A binder to this site on an addiction module toxin from Streptococcus had to accommodate two kinds of chemistry. Nonpolar and aromatic side chains, which favor burial, lay among lysine, arginine and glutamate, which need water or a polar partner. The problem for a nanobody was to cover the first kind without stranding the second.

Target sequence: MRLEEYEIALARVVFHDKSGSKIRPILVIRHSDNAVFALSVTSQYQSKSVSIRQKYFRILDWVEAGLKKPSWVDTITVLKFRANTLKDLRVIGELTQRDKIRFVKFYKEAFKEKDS

Starting nanobody: EVQLVESGGGLVQAGGSLRLSCAASGRTDDILAVGWFRQAPGKERTFVARILLILGFTYYADSVKGRFTISRDNAKNTVYLQMNSLKPEDTAIYYCAANTSPRLTTEYDYWGQGTQVTVSS

Predicted starting complex, target first:
């Protein structure tokens, strides 16, 4: 499977209590022969605390990116998909050019270190 | 588990250059970021540079911008710090560190033993 950075894909995610799984969108941020690294995409923004919402990147062009609802990228937790689970990933779109530019700036600022 | 080994330190005249290496072994697929830090005698350890192995973003302390470059060689599991236009103020023990947490943060889980850089005037 070929996955490119900034693509939006659907992935099967197992519930924390292991009662089942569901299909959720993810944003691809790195790929290699062995693995894909991604961030969760969610429409569940309003239910989060103020501090958590500050780490959520708003996708402006979500329709053009292939999403069904206004959506945010959760930059807190990196998901890793090994080669044996890549078959469960299906590309549905890609961030628009303006959202790629916005995402790069947002993500770089989120992990900036202080100069001391 | 991840192990990090620095090399490339030494004595150099002001204005000179050195290239530090940080070789990673063990579960290197779990490394999300690598940073360089330095500690001068009697001072606290300070940030020098960081590379996110996701997306390849680089970050530098203001004191080294334009003089130092962080880079990686995926084939060798090695991250480099190219240090140009060295000043006596750059004298320190240099440490590399790795973040393997699924929460990508500015904290680092694994640290090397350090390599001494001494810049003489």

All structures were computer models, and effects on binding were predicted from them rather than measured. Residues are numbered sequentially along each chain, not by an antibody convention.

At the start, the binder's first recognition loop, CDR1, presented two aspartates to target Lys80 and Arg82. CDR2 reached from the target's strands to a helix bearing Val104, Tyr107, Lys108 and Phe111, while CDR3 met both that helix and the backbone of target Val78. Each trial made replacements in the baseline, the best design up to that point.

## Trial 1: positions 50 and 106

Introducing Arg50 to Trp and Thr106 to His into the binder was predicted to make binding weaker. In CDR2, Arg50 had formed a salt bridge with target Glu113 and a hydrogen bond to the backbone of target Phe111, while Thr106 in CDR3 rested against the same glutamate. The variant could not be placed reliably on the target. Loss of the charge pair was a plausible cause, though the histidine may have contributed.

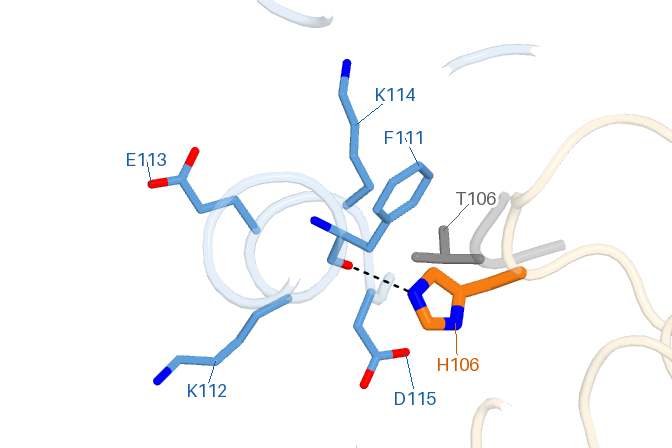
Thr106 to His is shown near target Phe111, Lys112 and Glu113, with the old side chain gray, the new one orange and target residues blue. The close-ups each come from a single predicted structure, whose polar contacts are dashed; a bond that most other predictions lack is treated as absent in the text.

## Trial 2: positions 57 and 102

Within the binder, the Phe57 to Ile and Pro102 to Val replacements left predicted affinity about the same. At position 57 in CDR2, isoleucine touched target Val104, Tyr107 and Lys108, as phenylalanine had. In CDR3, valine kept the hydrogen bond to target Val78, which joined backbone atoms and so did not require proline. The starting design remained the baseline.

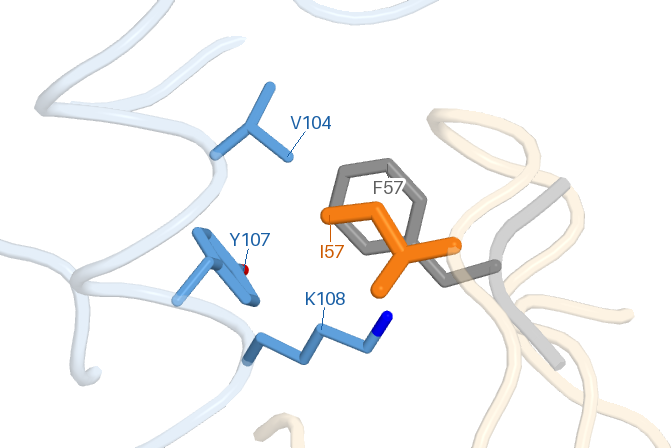
Phe57 to Ile is shown beside target Val104, Tyr107 and Lys108.

## Trial 3: positions 34 and 107

Val34 to Met and Glu107 to Ser rendered the binder neither more nor less potent in predicted binding. Neither position, in CDR1 and CDR3 respectively, touched the target consistently before or after. Elsewhere, binder Asp30 lost its salt bridge to target Arg82, and binder Arg50 gained packing against target Glu113. The replacements were not kept.

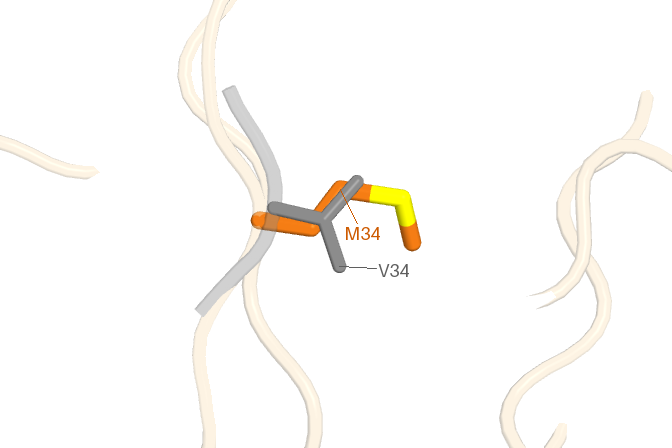
Val34 to Met is shown with no target residue near enough to draw.

## Trial 4: positions 57 and 104

Adding Phe57 to Trp and Leu104 to Met was expected to make binding tighter. Tryptophan met the same target residues, Val104, Tyr107 and Lys108, but its larger ring may have covered them more fully. In CDR3, the flexible methionine retained contact with target Phe111 and reached Val78 in place of Tyr107. Either replacement could have supplied the gain, and both entered the new baseline.

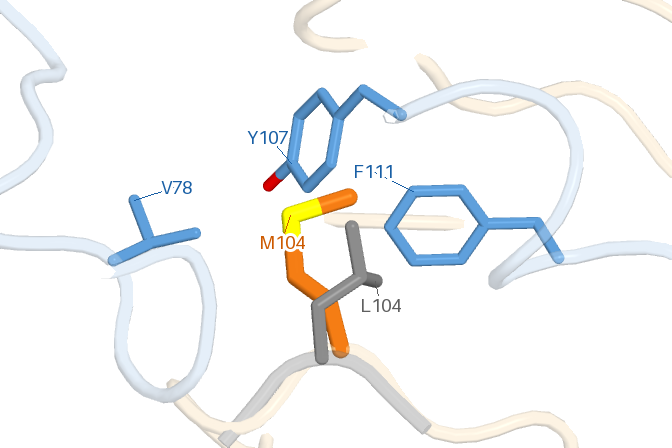
Leu104 to Met is shown with target Val78, Tyr107 and Phe111.

## Trial 5: positions 50 and 54

The Arg50 to Gln and Ile54 to Ser replacements greatly decreased the binder's computed affinity, and no dependable binding geometry emerged. Neutral glutamine could not reproduce the salt bridge to target Glu113. Serine offered little of the nonpolar bulk that Ile54, in CDR2, had placed against target Arg30, Phe37 and Val78. Either loss might have unsettled the interface.

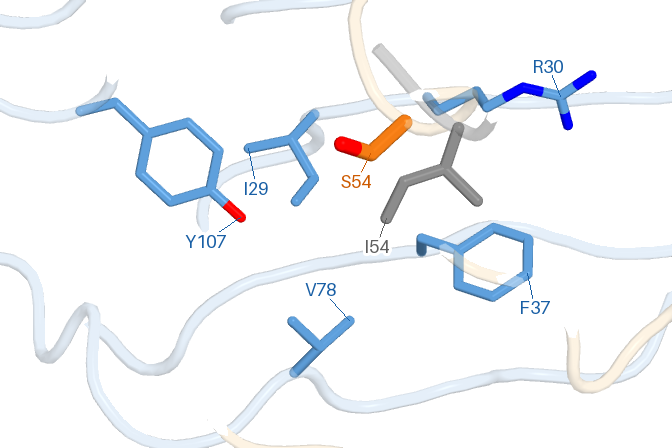
Ile54 to Ser is shown among target Ile29, Arg30, Phe37 and Val78.

## Trial 6: positions 29 and 57

Asp29 to Trp and Trp57 to Gln rendered the binder far less potent in modelled binding. Binder Asp29 had made a backbone hydrogen bond with target Lys80, and Trp57 had lain along the target helix. The variant's placement was uncertain, but polar glutamine was probably a poor substitute for a broad ring, and the added bulk in CDR1 may also have interfered.

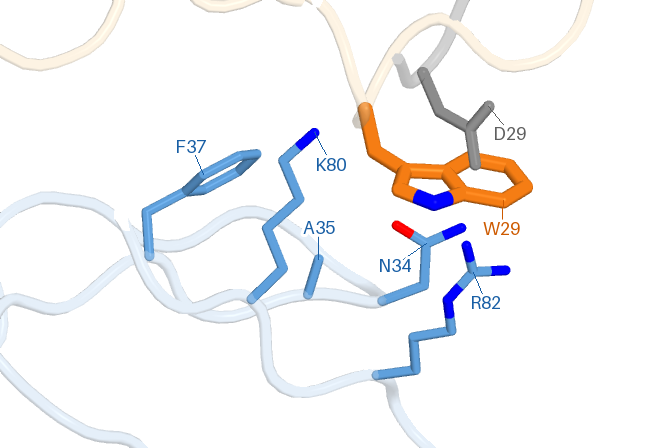
Asp29 to Trp is shown near target Phe37, Lys80 and Arg82.

## Trial 7: positions 57 and 106

Introducing Trp57 to Thr and Thr106 to Lys was predicted to weaken binding. The small threonine at 57 still touched target Lys108 but no longer reached Val104 or Tyr107. Position 106 gave up packing against target Phe111, and its lysine only grazed Glu113 despite their opposite charges. Binder Leu52 and Leu55 gained contacts with target Tyr107 and Phe103, respectively, apparently too little to compensate.

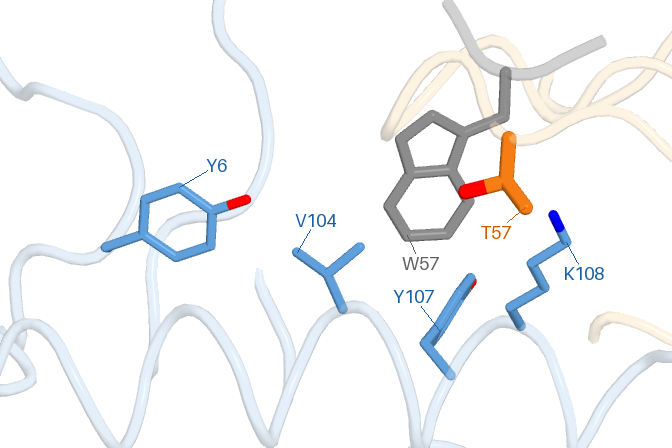
Trp57 to Thr is shown beside target Val104, Tyr107 and Lys108.

## Trial 8: positions 54, 57 and 102

Together, Ile54 to Trp, Trp57 to Ser and Pro102 to Trp sharply decreased predicted affinity. They removed a large ring from the target helix while adding two at positions that had contacted target Val78. A gap in one place and crowding in another was a reasonable explanation, but there was no trustworthy model of the complex to confirm it.

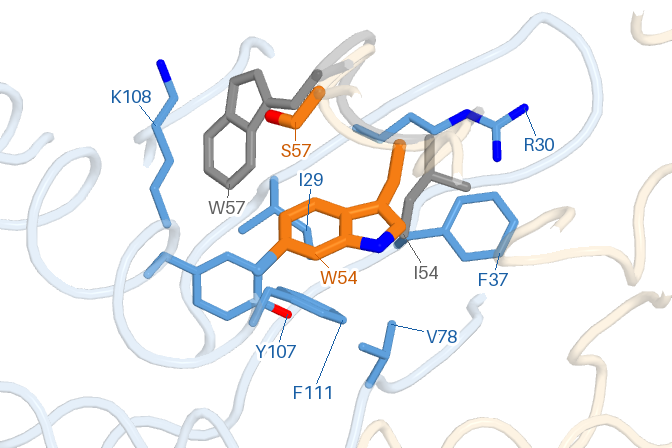
Ile54 to Trp and Trp57 to Ser are shown with target Phe37, Val78, Tyr107 and Lys108.

## Trial 9: positions 32 and 102

Leu32 to Val and Pro102 to Phe left the binder much less potent in computed binding, with no settled position on the target. Shortening Leu32 in CDR1 may have withdrawn it from target Phe37. Although position 102 had accepted valine, the larger phenylalanine may have disturbed the backbone pairing with target Val78.

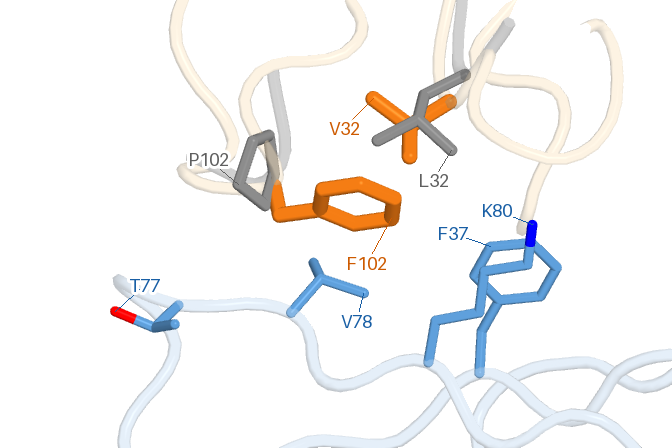
Pro102 to Phe and Leu32 to Val are shown near target Phe37, Thr77, Val78 and Lys80.

## Trial 10: positions 57, 102 and 104

Adding Trp57 to Phe, Pro102 to Val and Met104 to Leu was expected to make binding weaker. Phenylalanine kept the same partners on the target helix and valine kept the backbone bond, but leucine made no lasting contact where methionine had touched target Val78 and Phe111. Since Val102 had seemed tolerable in trial 2, this supported the value of the binder's Trp57 and Met104 pair without separating the two.

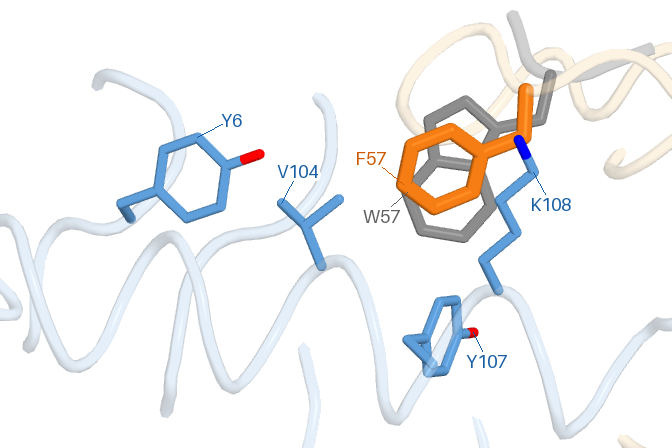
Trp57 to Phe is shown beside target Val104, Tyr107 and Lys108.

## Trial 11: positions 30, 57 and 59

Within the binder, Asp30 to Val, Trp57 to Asn and Tyr59 to Leu greatly lowered predicted affinity. Asp30 had formed salt bridges with target Lys80 and Arg82. Tyr59, in CDR2, had hydrogen-bonded to the backbone of target Lys108 while lying against Phe111 and Lys112, a double role that leucine could not fill. With a charge and two rings removed and no reliable geometry, no single cause could be assigned.

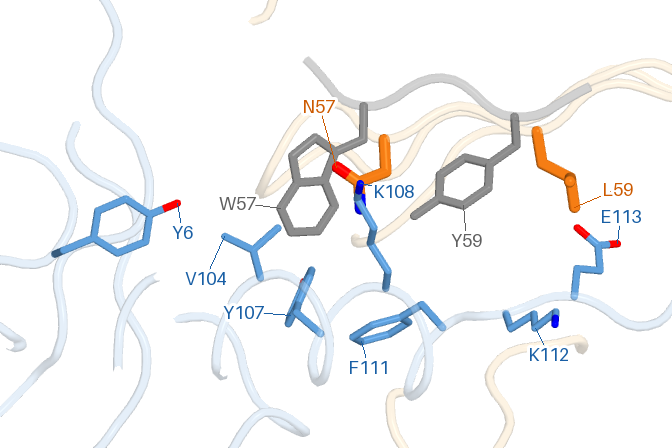
Tyr59 to Leu and Trp57 to Asn are shown with target Tyr107, Lys108, Phe111 and Lys112.

## Trial 12: positions 59 and 102

Tyr59 to Arg and Pro102 to Gly rendered the binder far less potent in predicted binding, and its orientation was unresolved. Arginine may have been repelled by target Lys108 and Lys112, both former partners of the tyrosine. Glycine may have loosened the CDR3 backbone that had paired with target Val78.

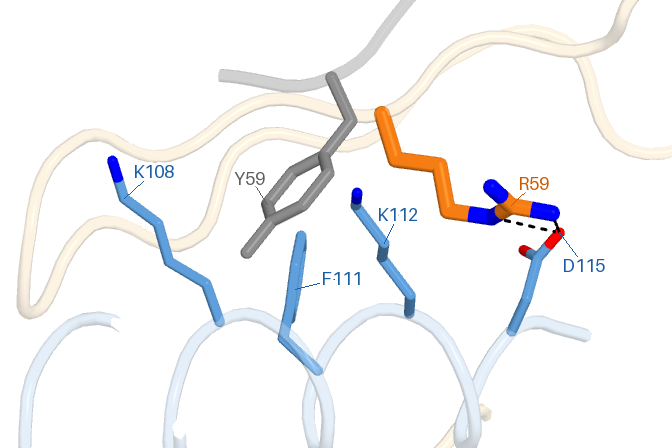
Tyr59 to Arg is shown near target Lys108, Phe111 and Lys112.

## Trial 13: positions 29, 30 and 52

Introducing Asp29 to Asn, Asp30 to Val and Leu52 to Ile was predicted to make binding much tighter. Asn29 only brushed target Lys80, losing the backbone hydrogen bond, and Val30 gave up the salt bridges to target Lys80 and Arg82. Binder Leu32 also drew back from target Phe37. In CDR2, Ile52 kept leucine's contact with target Phe111, and binder Leu55 and Trp57 now joined it there.

The contacts did not fully explain so large a gain. Exposed salt bridges often contribute little because water competes for the charges, so closer packing around target Phe111 may have outweighed their loss. All three replacements entered the baseline, their separate effects unknown.

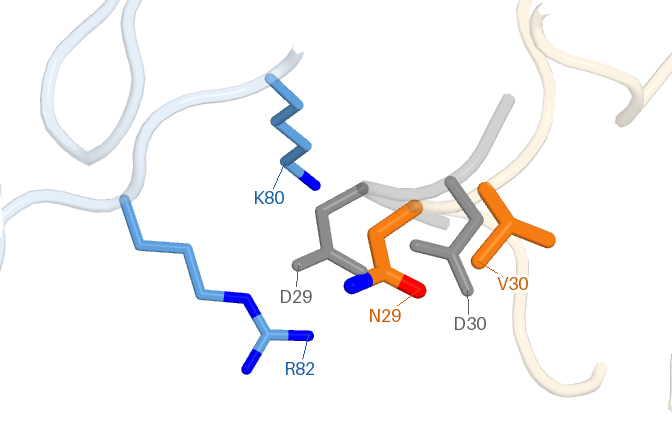
Asp29 to Asn and Asp30 to Val are shown with target Lys80 and Arg82.

## Trial 14: positions 32, 59 and 106

The Leu32 to Pro, Tyr59 to Lys and Thr106 to Ile replacements steeply decreased computed affinity and yielded no convincing complex. Binder Leu32 had only lightly touched target Phe37, as Thr106 had target Phe111 through Glu113. Suspicion therefore fell on exchanging the well-engaged tyrosine for a positive charge beside target lysines, although proline could also have distorted CDR1.

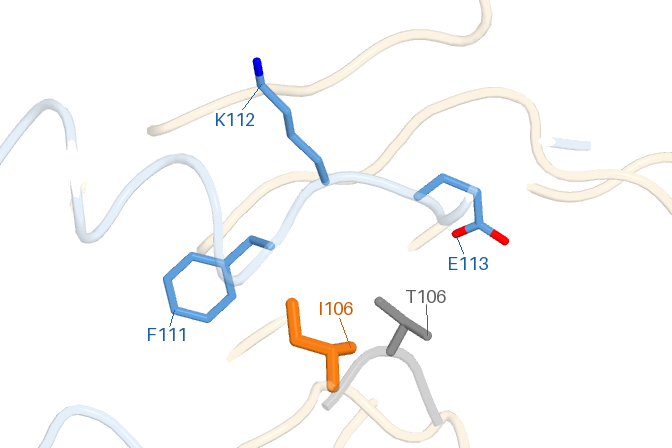
Thr106 to Ile is shown near target Phe111, Lys112 and Glu113, with the variant laid onto the baseline's pose.

## Trial 15: positions 54, 57 and 104

Ile54 to Pro, Trp57 to Phe and Met104 to Leu rendered the binder much less potent in modelled binding. Ile54 had touched target Phe37 and made a backbone hydrogen bond with target Arg30. Proline, which constrains the backbone and lacks an amide hydrogen, may have disrupted this arrangement. The other replacements undid trial 4 at positions that both now met target Phe111. The new contacts could not be established.

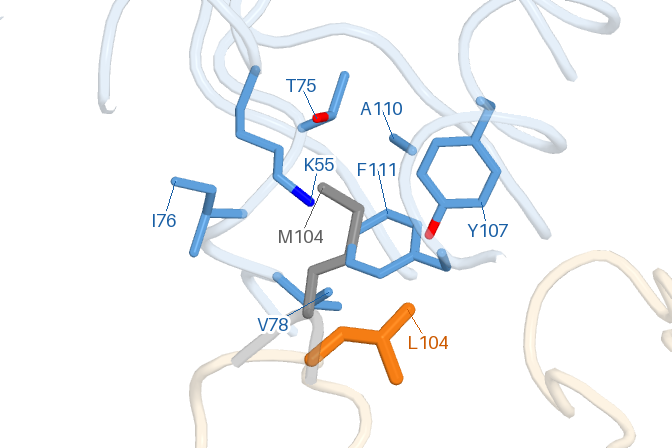
Met104 to Leu is shown among target Val78, Tyr107 and Phe111.

## Trial 16: positions 55, 59 and 102

Adding Leu55 to Arg, Tyr59 to Glu and Pro102 to Thr was expected to make binding far weaker. Leu55 had nestled against target Ile29, Tyr107 and Phe111, where a charge would probably be costly to bury. Glutamate lacked the tyrosine's ring, and threonine replaced a proline that had rested on target Thr77. Without a secure placement, these explanations remained tentative.

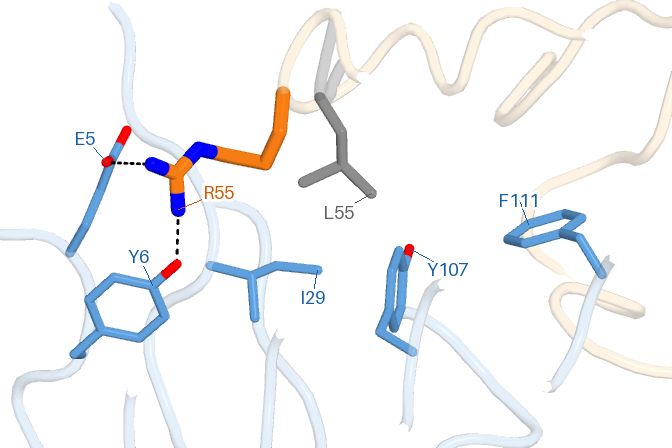
Leu55 to Arg is shown near target Ile29, Tyr107 and Phe111.

## The resulting design

The best design came from trial 13 and was predicted to bind far more tightly than the start, although confidence in its modelled interface was only moderate. It carried Asp29 to Asn, Asp30 to Val, Leu52 to Ile, Phe57 to Trp and Leu104 to Met.

Final nanobody: EVQLVESGGGLVQAGGSLRLSCAASGRTNVILAVGWFRQAPGKERTFVARIILILGWTYYADSVKGRFTISRDNAKNTVYLQMNSLKPEDTAIYYCAANTSPRMTTEYDYWGQGTQVTVSS

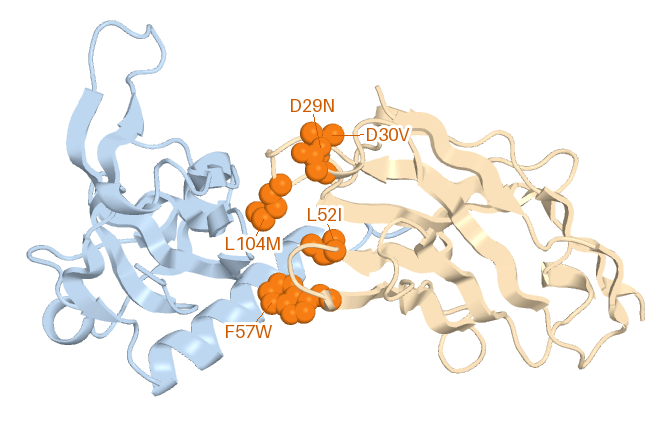
The whole final complex is shown with the target pale blue, the binder pale orange and side chains that differ from the start as orange spheres.

The predictions favored a nonpolar cluster around target Phe111 and its helix, built from aliphatic side chains at binder positions 52 and 55, tryptophan at 57, tyrosine at 59 and methionine at 104. Polar anchors accompanied it: binder Arg50 paired with target Glu113, Tyr59 bonded to the backbone of target Lys108, and nonpolar Ile54 and compact Pro102 made backbone bonds with target Arg30 and Val78, respectively. The CDR1 aspartates were dispensable in the final combination.

Because replacements always came in groups, the lesson for each position was an inference. Taken together, the predictions argued against small or polar side chains at binder position 57, charges at 55 or 59, serine, proline or tryptophan at 54, bulky aromatics or glycine at 102, and loss of the arginine at 50.